# Fitting a nanobody to a helix-turn-helix protein

How do you grip a surface where greasy side chains sit right beside charged ones? This site on a helix-turn-helix protein from Paenibacillus algorifonticola mixes methionine and aromatic rings with arginines and acids, across helices and a connecting loop. A nanobody has to cover the nonpolar parts without burying charges that have no partner.

All structures and binding effects here are computed, and it would take experiments to confirm them.

Target sequence: MHYSLGKCRLKFHLSERGMTQAEFARRMGYDVRLVSFYATGDRTMPQDVMYSVSRFLGCTMEELYEWDIKRD

Starting nanobody: QVQLVESGGGLVQAGASLRLSCAASGSLTDDDIIVMGWYRQAPGKQRELVAAINSISGYTNYADSVKGRFTISRDRAKNMVYLQMNSLKPEDTAVYYCNFVTLIGGEPEDSWGQGTQVTVSS

Co-folded model of the target and the binder:
């Protein structure tokens, strides 16, 4: 049994805080297109981005994604 | 509260260079700072992003109008951010504001300087 990366939860976390992706991008210093790629899953956050985002949102890095269980 | 002080503005001719500096005061550590950036506001216009650098990843973001001419950099030890402005144009004329996004007290907060005037004559 192992875990794999599932759906990005950025949209959920921003919705909980009443924050748009554009304002989040501004406050993180990111291009809004990059944020959109993370939110849709077109691009996976690297570890340093996950850390920065988790600190900004006040959540754990683990909480930024769903985790799917894979059975061999 | 973080207090930010900009310096380095002035009046220059088109094609010249300027370097802006922003110093943060207060009890800050490198771990408290998420983003350092520069914004500008010309008369009758909205404040717009010029450049930002993410403190942790080093990712930089520039407005399209300044790409290739402006460079943001930082001194992590001194909590300073710089904006090197080359090939200045009259449309770069604005008040330039330093911005820090910090996590003092566990919540993200914006801090803004009072601004420094940059005027580019033709």
């Amino acid at each position: 049994m192992h875990y794999s990366l599932g759906k990005c939860r950025l949209k959920f976390h921003l919705s909980e805080r009443g924050m748009t992706q554009a304002e989040f991008a501004r406050r993180m210093g990111y291009d809004v297109r990059l944020v959109s790629f993370y939110a849709t899953g077109d691009r996976t956050m690297p570890q340093d981005v996950m850390y920065s985002v988790s600190r900004f949102l006040g959540c754990t890095m683990e909480e930024l994604y769903e985790w799917d269980i894979k059975r061999d | 509260q973080v207090q930010l002080v900009e310096s380095g503005g002035g009046l220059v001719q088109a094609g010249a260079s300027l370097r802006l500096s922003c110093a943060a005061s207060g009890s800050l550590t490198d771990d408290d700072i998420i983003v350092m950036g520069w914004y500008r506001q010309a008369p009758g216009k909205q404040r717009e992003l010029v450049a930002a650098i993410n403190s942790i990843s080093g990712y930089t973001n520039y407005a399209d109008s300044v790409k290739g001419r402006f460079t943001i950099s930082r001194d992590r030890a001194k909590n300073m951010v710089y904006l090197q402005m080359n090939s200045l144009k009259p449309e770069d004329t604005a008040v330039y504001y330093c911005n820090f996004v910090t996590l003092i007290g566990g919540e993200p907060e914006d801090s803004w300087g009072q601004g420094t005037q940059v005027t580019v004559s033709s």

Numbering runs sequentially along each chain, with no antibody scheme. Each round modifies the parent, the best design so far, and is compared with it.

## Round 1: V35→R and Y59→K

From what the model says, V35→R with Y59→K likely diminishes binding. In the parent, CDR1's V35 rests against target M28 and G29, while CDR2's Y59 lies against target Y30 and L34. The variant has no reliable pose, so its contacts are unknown. Long cations may be poor replacements at these largely nonpolar spots. The starting design remains the parent.

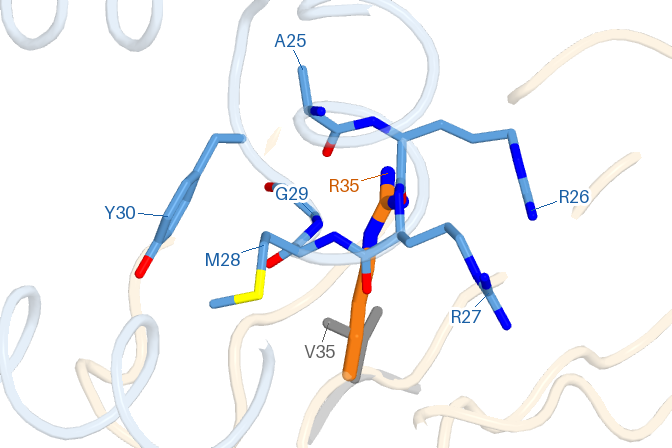
V35→R overlaid on the parent's pose near target M28 and G29, with the old side chain gray, the new one orange and target residues blue. Only one of the repeated predictions is pictured each time, with dashes for its possible hydrogen bonds; a bond that most other predictions lack is treated as absent in the text.

## Round 2: I34→K and V101→I

The predicted effect of I34→K plus V101→I is unfavorable, and both are dropped. Binder I34, in CDR1, covers target M28 and F56, and CDR3's V101 leans on target R27. The model cannot place the variant with confidence. Lysine on a hydrophobic patch is the more obvious suspect, but the extra carbon at 101 could also matter.

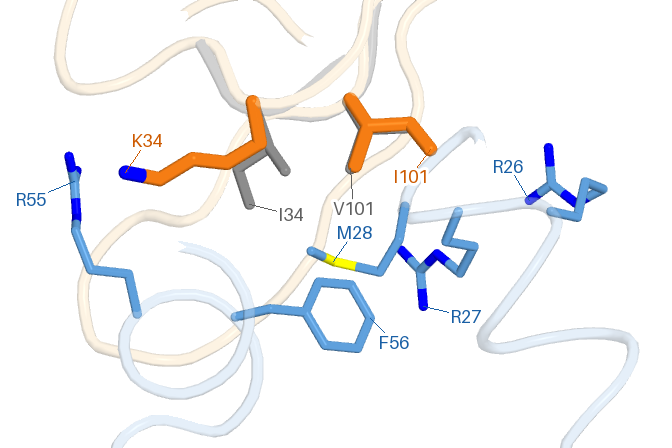
I34→K and V101→I overlaid near target R27, M28 and F56.

## Round 3: Y59→R and N61→R

With Y59→R and N61→R in place, modelled binding is weaker than for the parent, which stays. CDR2's N61 originally hydrogen-bonds to the backbone of target Y30 and touches target D31. That acid might seem to invite arginine, yet no dependable pose emerges. Giving up both a short hydrogen-bonding side chain and binder Y59's ring may cost too much.

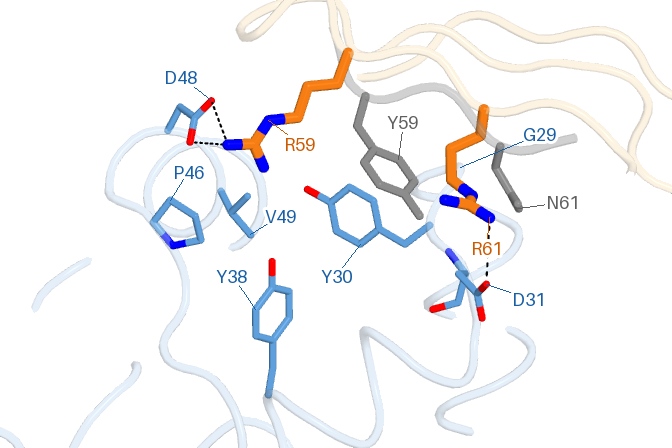
Y59→R and N61→R near target Y30, D31 and D48.

## Round 4: V101→F, L103→F and P108→E

Given V101→F, L103→F and P108→E, predicted affinity decreases, so none is kept. In the parent's CDR3, V101 meets target R27 and L103 meets target R55. P108 nestles against target R27 and F56, and its backbone hydrogen-bonds to that arginine. The variant's placement is uncertain. Two new rings and the loss of a rigid proline could reshape the loop.

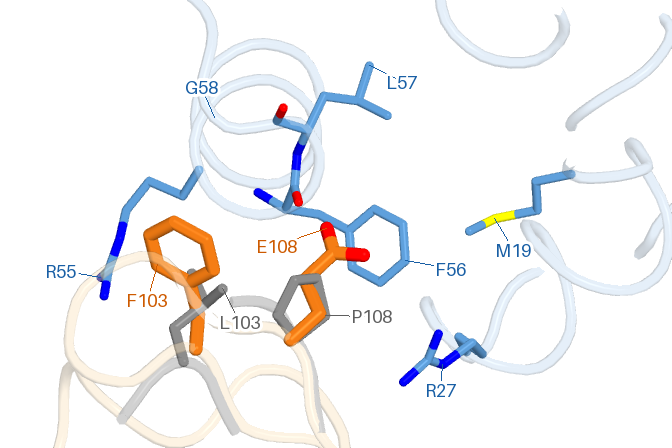
L103→F and P108→E overlaid near target R27, R55 and F56.

## Round 5: V101→Y and P108→D

The model suggests that V101→Y with P108→D weakens binding, leaving the parent unchanged. Both binder positions originally touch target R27, which could in principle stack with tyrosine or pair with aspartate. No trustworthy pose supports either idea. Compact nonpolar side chains may fit better here.

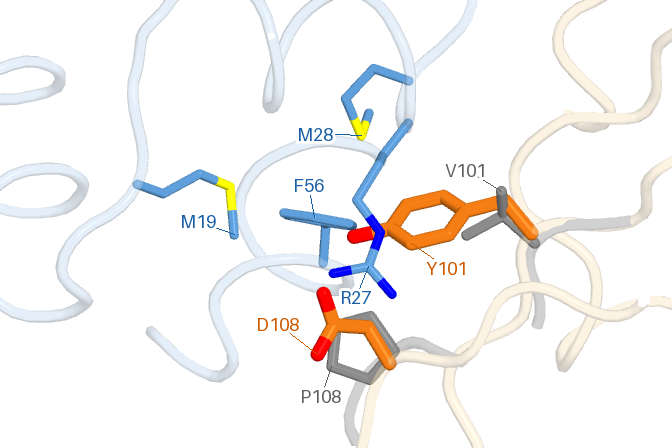
V101→Y and P108→D overlaid near target R27, M28 and F56.

## Round 6: Y59→L and D110→R

Y59→L plus D110→R comes out as unfavorable for predicted binding, and is set aside. CDR3's D110 forms salt bridges with target R26 and R27, though it also sits near the like-charged target E23. The variant's geometry is unresolved, but reversing the charge plausibly trades one repulsion for two. Leucine also removes the ring that covers target Y30.

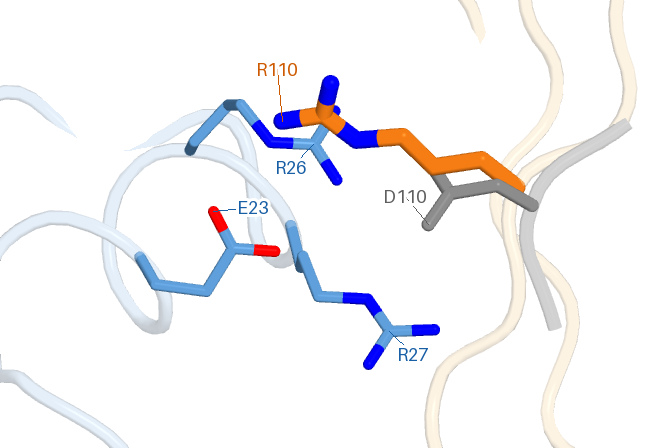
D110→R overlaid near target E23, R26 and R27.

## Round 7: I56→E and D110→Q

With I56→E and D110→Q, binding is expected to be weaker, so the parent stands. CDR2's I56 originally rests on target Y51 and S52. The model finds no convincing arrangement for the variant. Glutamate would bring a charge near target D48, while neutral glutamine cannot replace the binder's salt bridges to target R26 and R27.

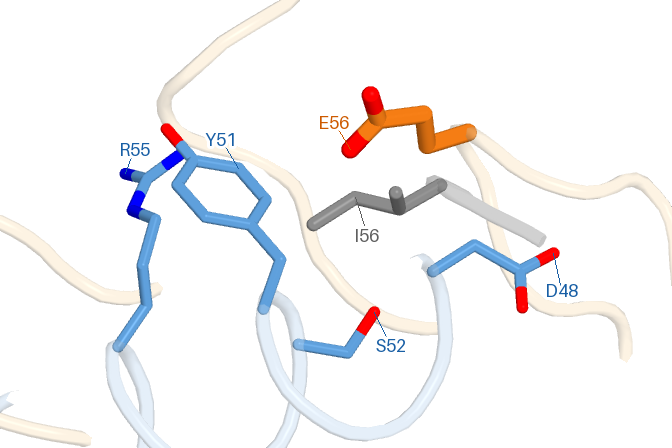
I56→E overlaid near target D48, Y51, S52 and R55.

## Round 8: I34→V, L103→F and P108→E

Under I34→V, L103→F and P108→E, computed affinity falls, and the trio is discarded. The two CDR3 substitutions recur from round 4, now with binder V101 intact, and the pose is again unreliable. Binder I34 and P108 both touch target F56 in the parent, so changing them together may uncover that ring.

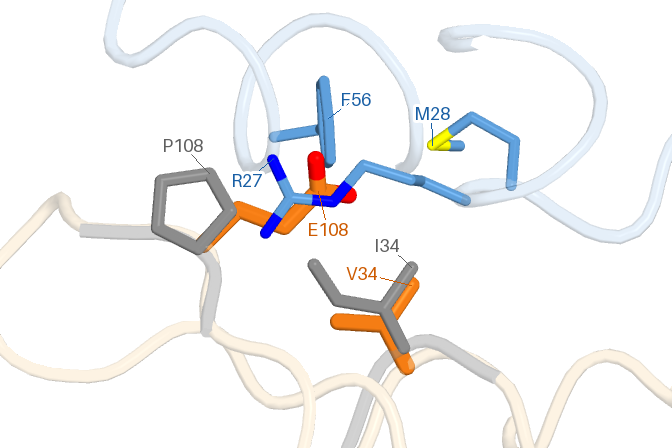
I34→V and P108→E overlaid near target R27, M28 and F56.

## Round 9: D31→E and V35→Y

According to the model, D31→E with V35→Y likely reduces binding, and neither is retained. The binder's D31, in CDR1, hydrogen-bonds to target R55 through its backbone, something glutamate could also do. Tyrosine is a bigger change and may crowd target M28 and G29, though the pose is too uncertain to show a clash.

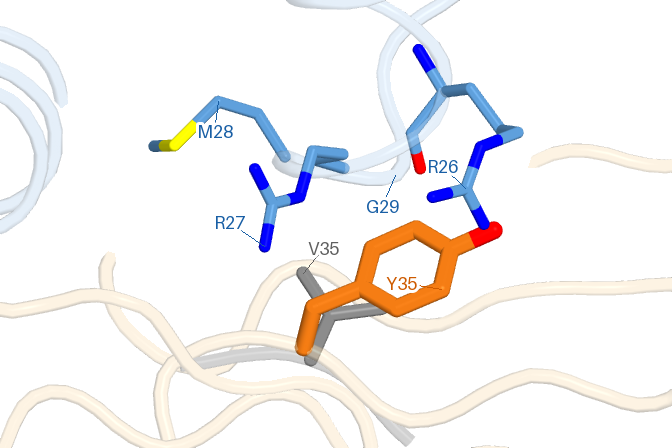
V35→Y overlaid near target R27, M28 and G29.

## Round 10: V35→Y, N99→A and P108→E

For V35→Y, N99→A and P108→E, the computed effect is unfavorable, and the parent holds. CDR3's N99 only grazes target R26, so alanine gives up little direct contact. With no settled pose to inspect, bulk beside target G29 and loss of the binder's proline are the likelier explanations.

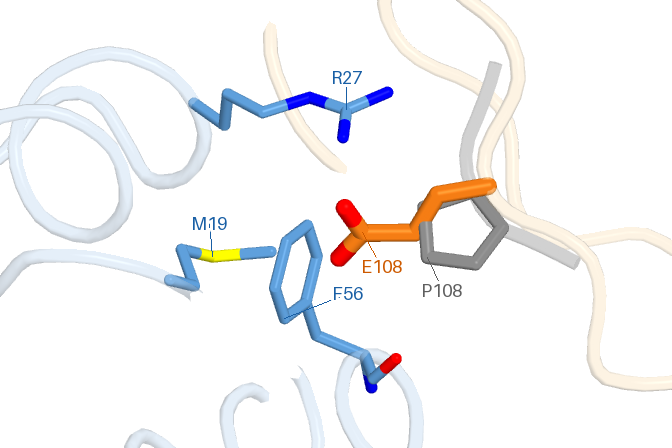
P108→E overlaid near target M19, R27 and F56.

## Round 11: A52→V, I56→A and S57→T

Carrying A52→V, I56→A and S57→T, the nanobody is predicted to bind more weakly, so the set is dropped. In the parent's CDR2, A52 brushes target G29, I56 covers target Y51 and S52, and S57 touches target D48. The new contacts cannot be assigned. Adding branches at two positions while trimming the third may spoil the loop's fit.

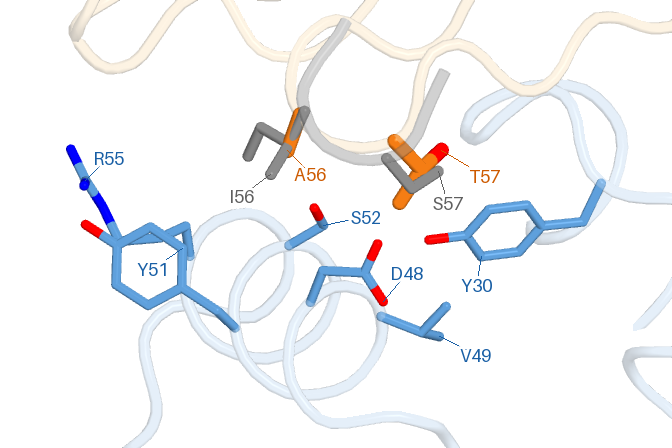
I56→A and S57→T near target D48, Y51 and S52.

## Round 12: I56→V, Y59→F and N61→G

After I56→V, Y59→F and N61→G, modelled affinity drops, and the parent is unchanged. The binder loses a carbon beside target Y51, a hydroxyl near target Y30, and the amide that bonds to Y30's backbone. No clear pose results. These losses may add up, and phenylalanine alone remains untested.

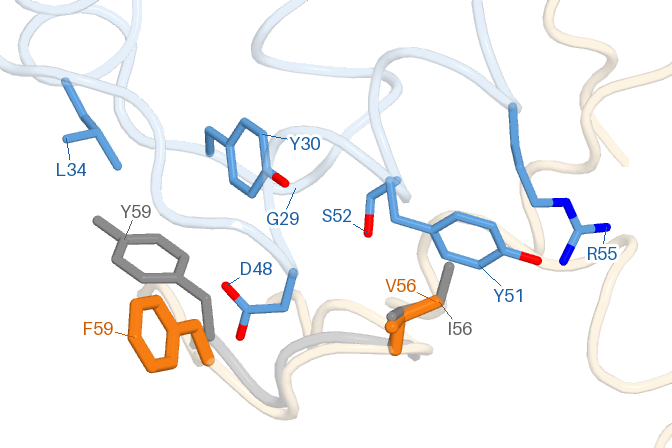
I56→V and Y59→F overlaid near target Y30, L34, Y51 and S52.

## Round 13: Y59→I and P108→G

By the model's estimate, Y59→I with P108→G diminishes binding, and both are left behind. Isoleucine lacks the flat face that binder Y59 offers target Y30 and L34. Glycine removes the ring resting on target R27 and F56 and probably loosens CDR3. Either could explain why the variant cannot be placed reliably.

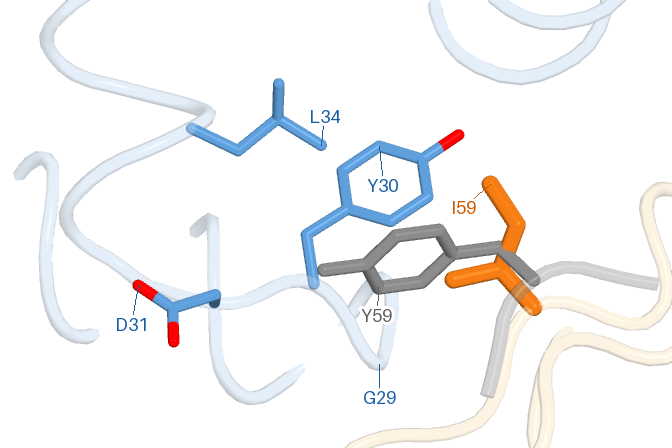
Y59→I near target Y30, D31 and L34.

## Round 14: S57→L and L103→N

The forecast for S57→L plus L103→N is unfavorable, so the starting design is still the parent. A small polar neighbor of target D48 turns large and greasy, while the binder's leucine against target R55 turns polar. The resulting pose is doubtful. Shielding the target's carboxylate from water may be costly.

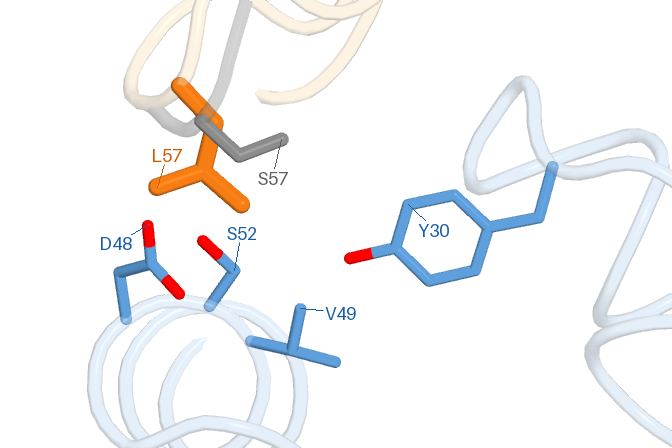
S57→L near target Y30, D48, V49 and S52.

## Round 15: D31→E and V35→A

With D31→E and V35→A in place, predicted binding is far stronger, and this variant becomes the parent. Binder E31 keeps the backbone hydrogen bond to target R55. A35 still touches target M28 but loses valine's contact with G29.

The contacts alone do not explain so large a gain. Round 9 also carried E31, but with tyrosine at 35, so alanine is clearly preferred over tyrosine there. A small side chain may let CDR1 settle closer, although the gain over the starting design belongs to the pair.

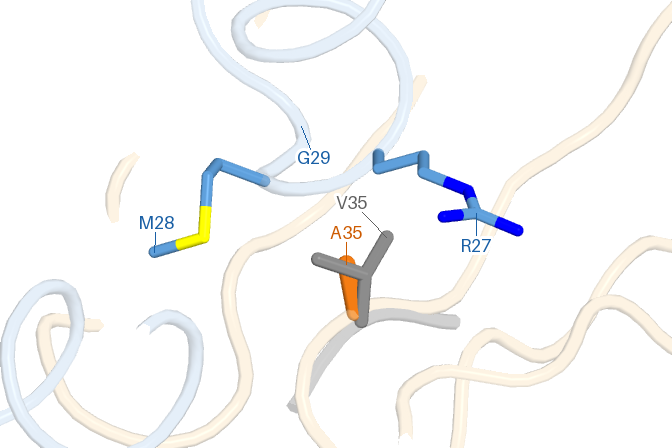
V35→A near target R27, M28 and G29.

## Round 16: T29→S, T102→I and L103→I

With T29→S, T102→I and L103→I, affinity is predicted to increase, and all three are kept. Binder positions 29 (CDR1) and 102 (CDR3) make no lasting target contact before or after. Where L103 rested on target R55, I103 only skims R55 and F56.

The gains appear elsewhere: binder D32 forms a salt bridge with target R55, and framework Y39 hydrogen-bonds to target R26. The substitutions may act indirectly by adjusting the loops, and none can be credited alone.

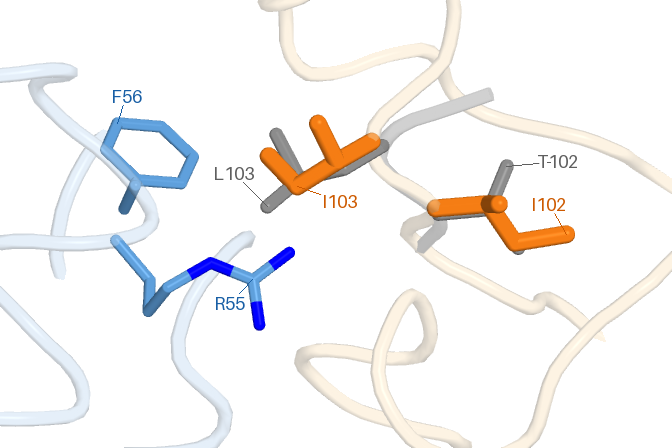
T102→I and L103→I near target R55 and F56.

## The final design

The round 16 variant is the best overall, carrying T29→S, D31→E, V35→A, T102→I and L103→I. It is predicted to bind far better than the starting nanobody, with moderate confidence in the modelled interface.

Final sequence: QVQLVESGGGLVQAGASLRLSCAASGSLSDEDIIAMGWYRQAPGKQRELVAAINSISGYTNYADSVKGRFTISRDRAKNMVYLQMNSLKPEDTAVYYCNFVIIIGGEPEDSWGQGTQVTVSS

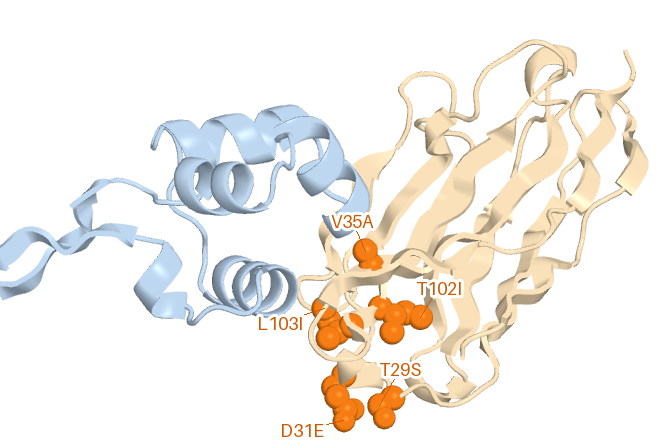
The final complex, with the target pale blue, the binder pale orange and side chains that differ from the start as orange spheres.

## What this target wants

The predictions favor compact nonpolar side chains over target M28, F56 and the stalk of R27, supplied by binder I34, V101 and P108, with a small residue at binder position 35. In CDR2, they favor I56 against target Y51, a small polar S57 beside target D48, and Y59 over target Y30 and L34. Binder N54 and N61 hydrogen-bond to the target backbone at M28 and Y30.

The target's arginines take polar partners: binder D110 for R26 and R27, Y39 for R26, and D32 and the E31 backbone for R55.

The predictions disfavor designs that add bulk at binder 35, put charges on the nonpolar contacts, replace Y59 or P108, or remove the acid at 110. Because every substitution comes in combination, these are leanings rather than rules for single residues.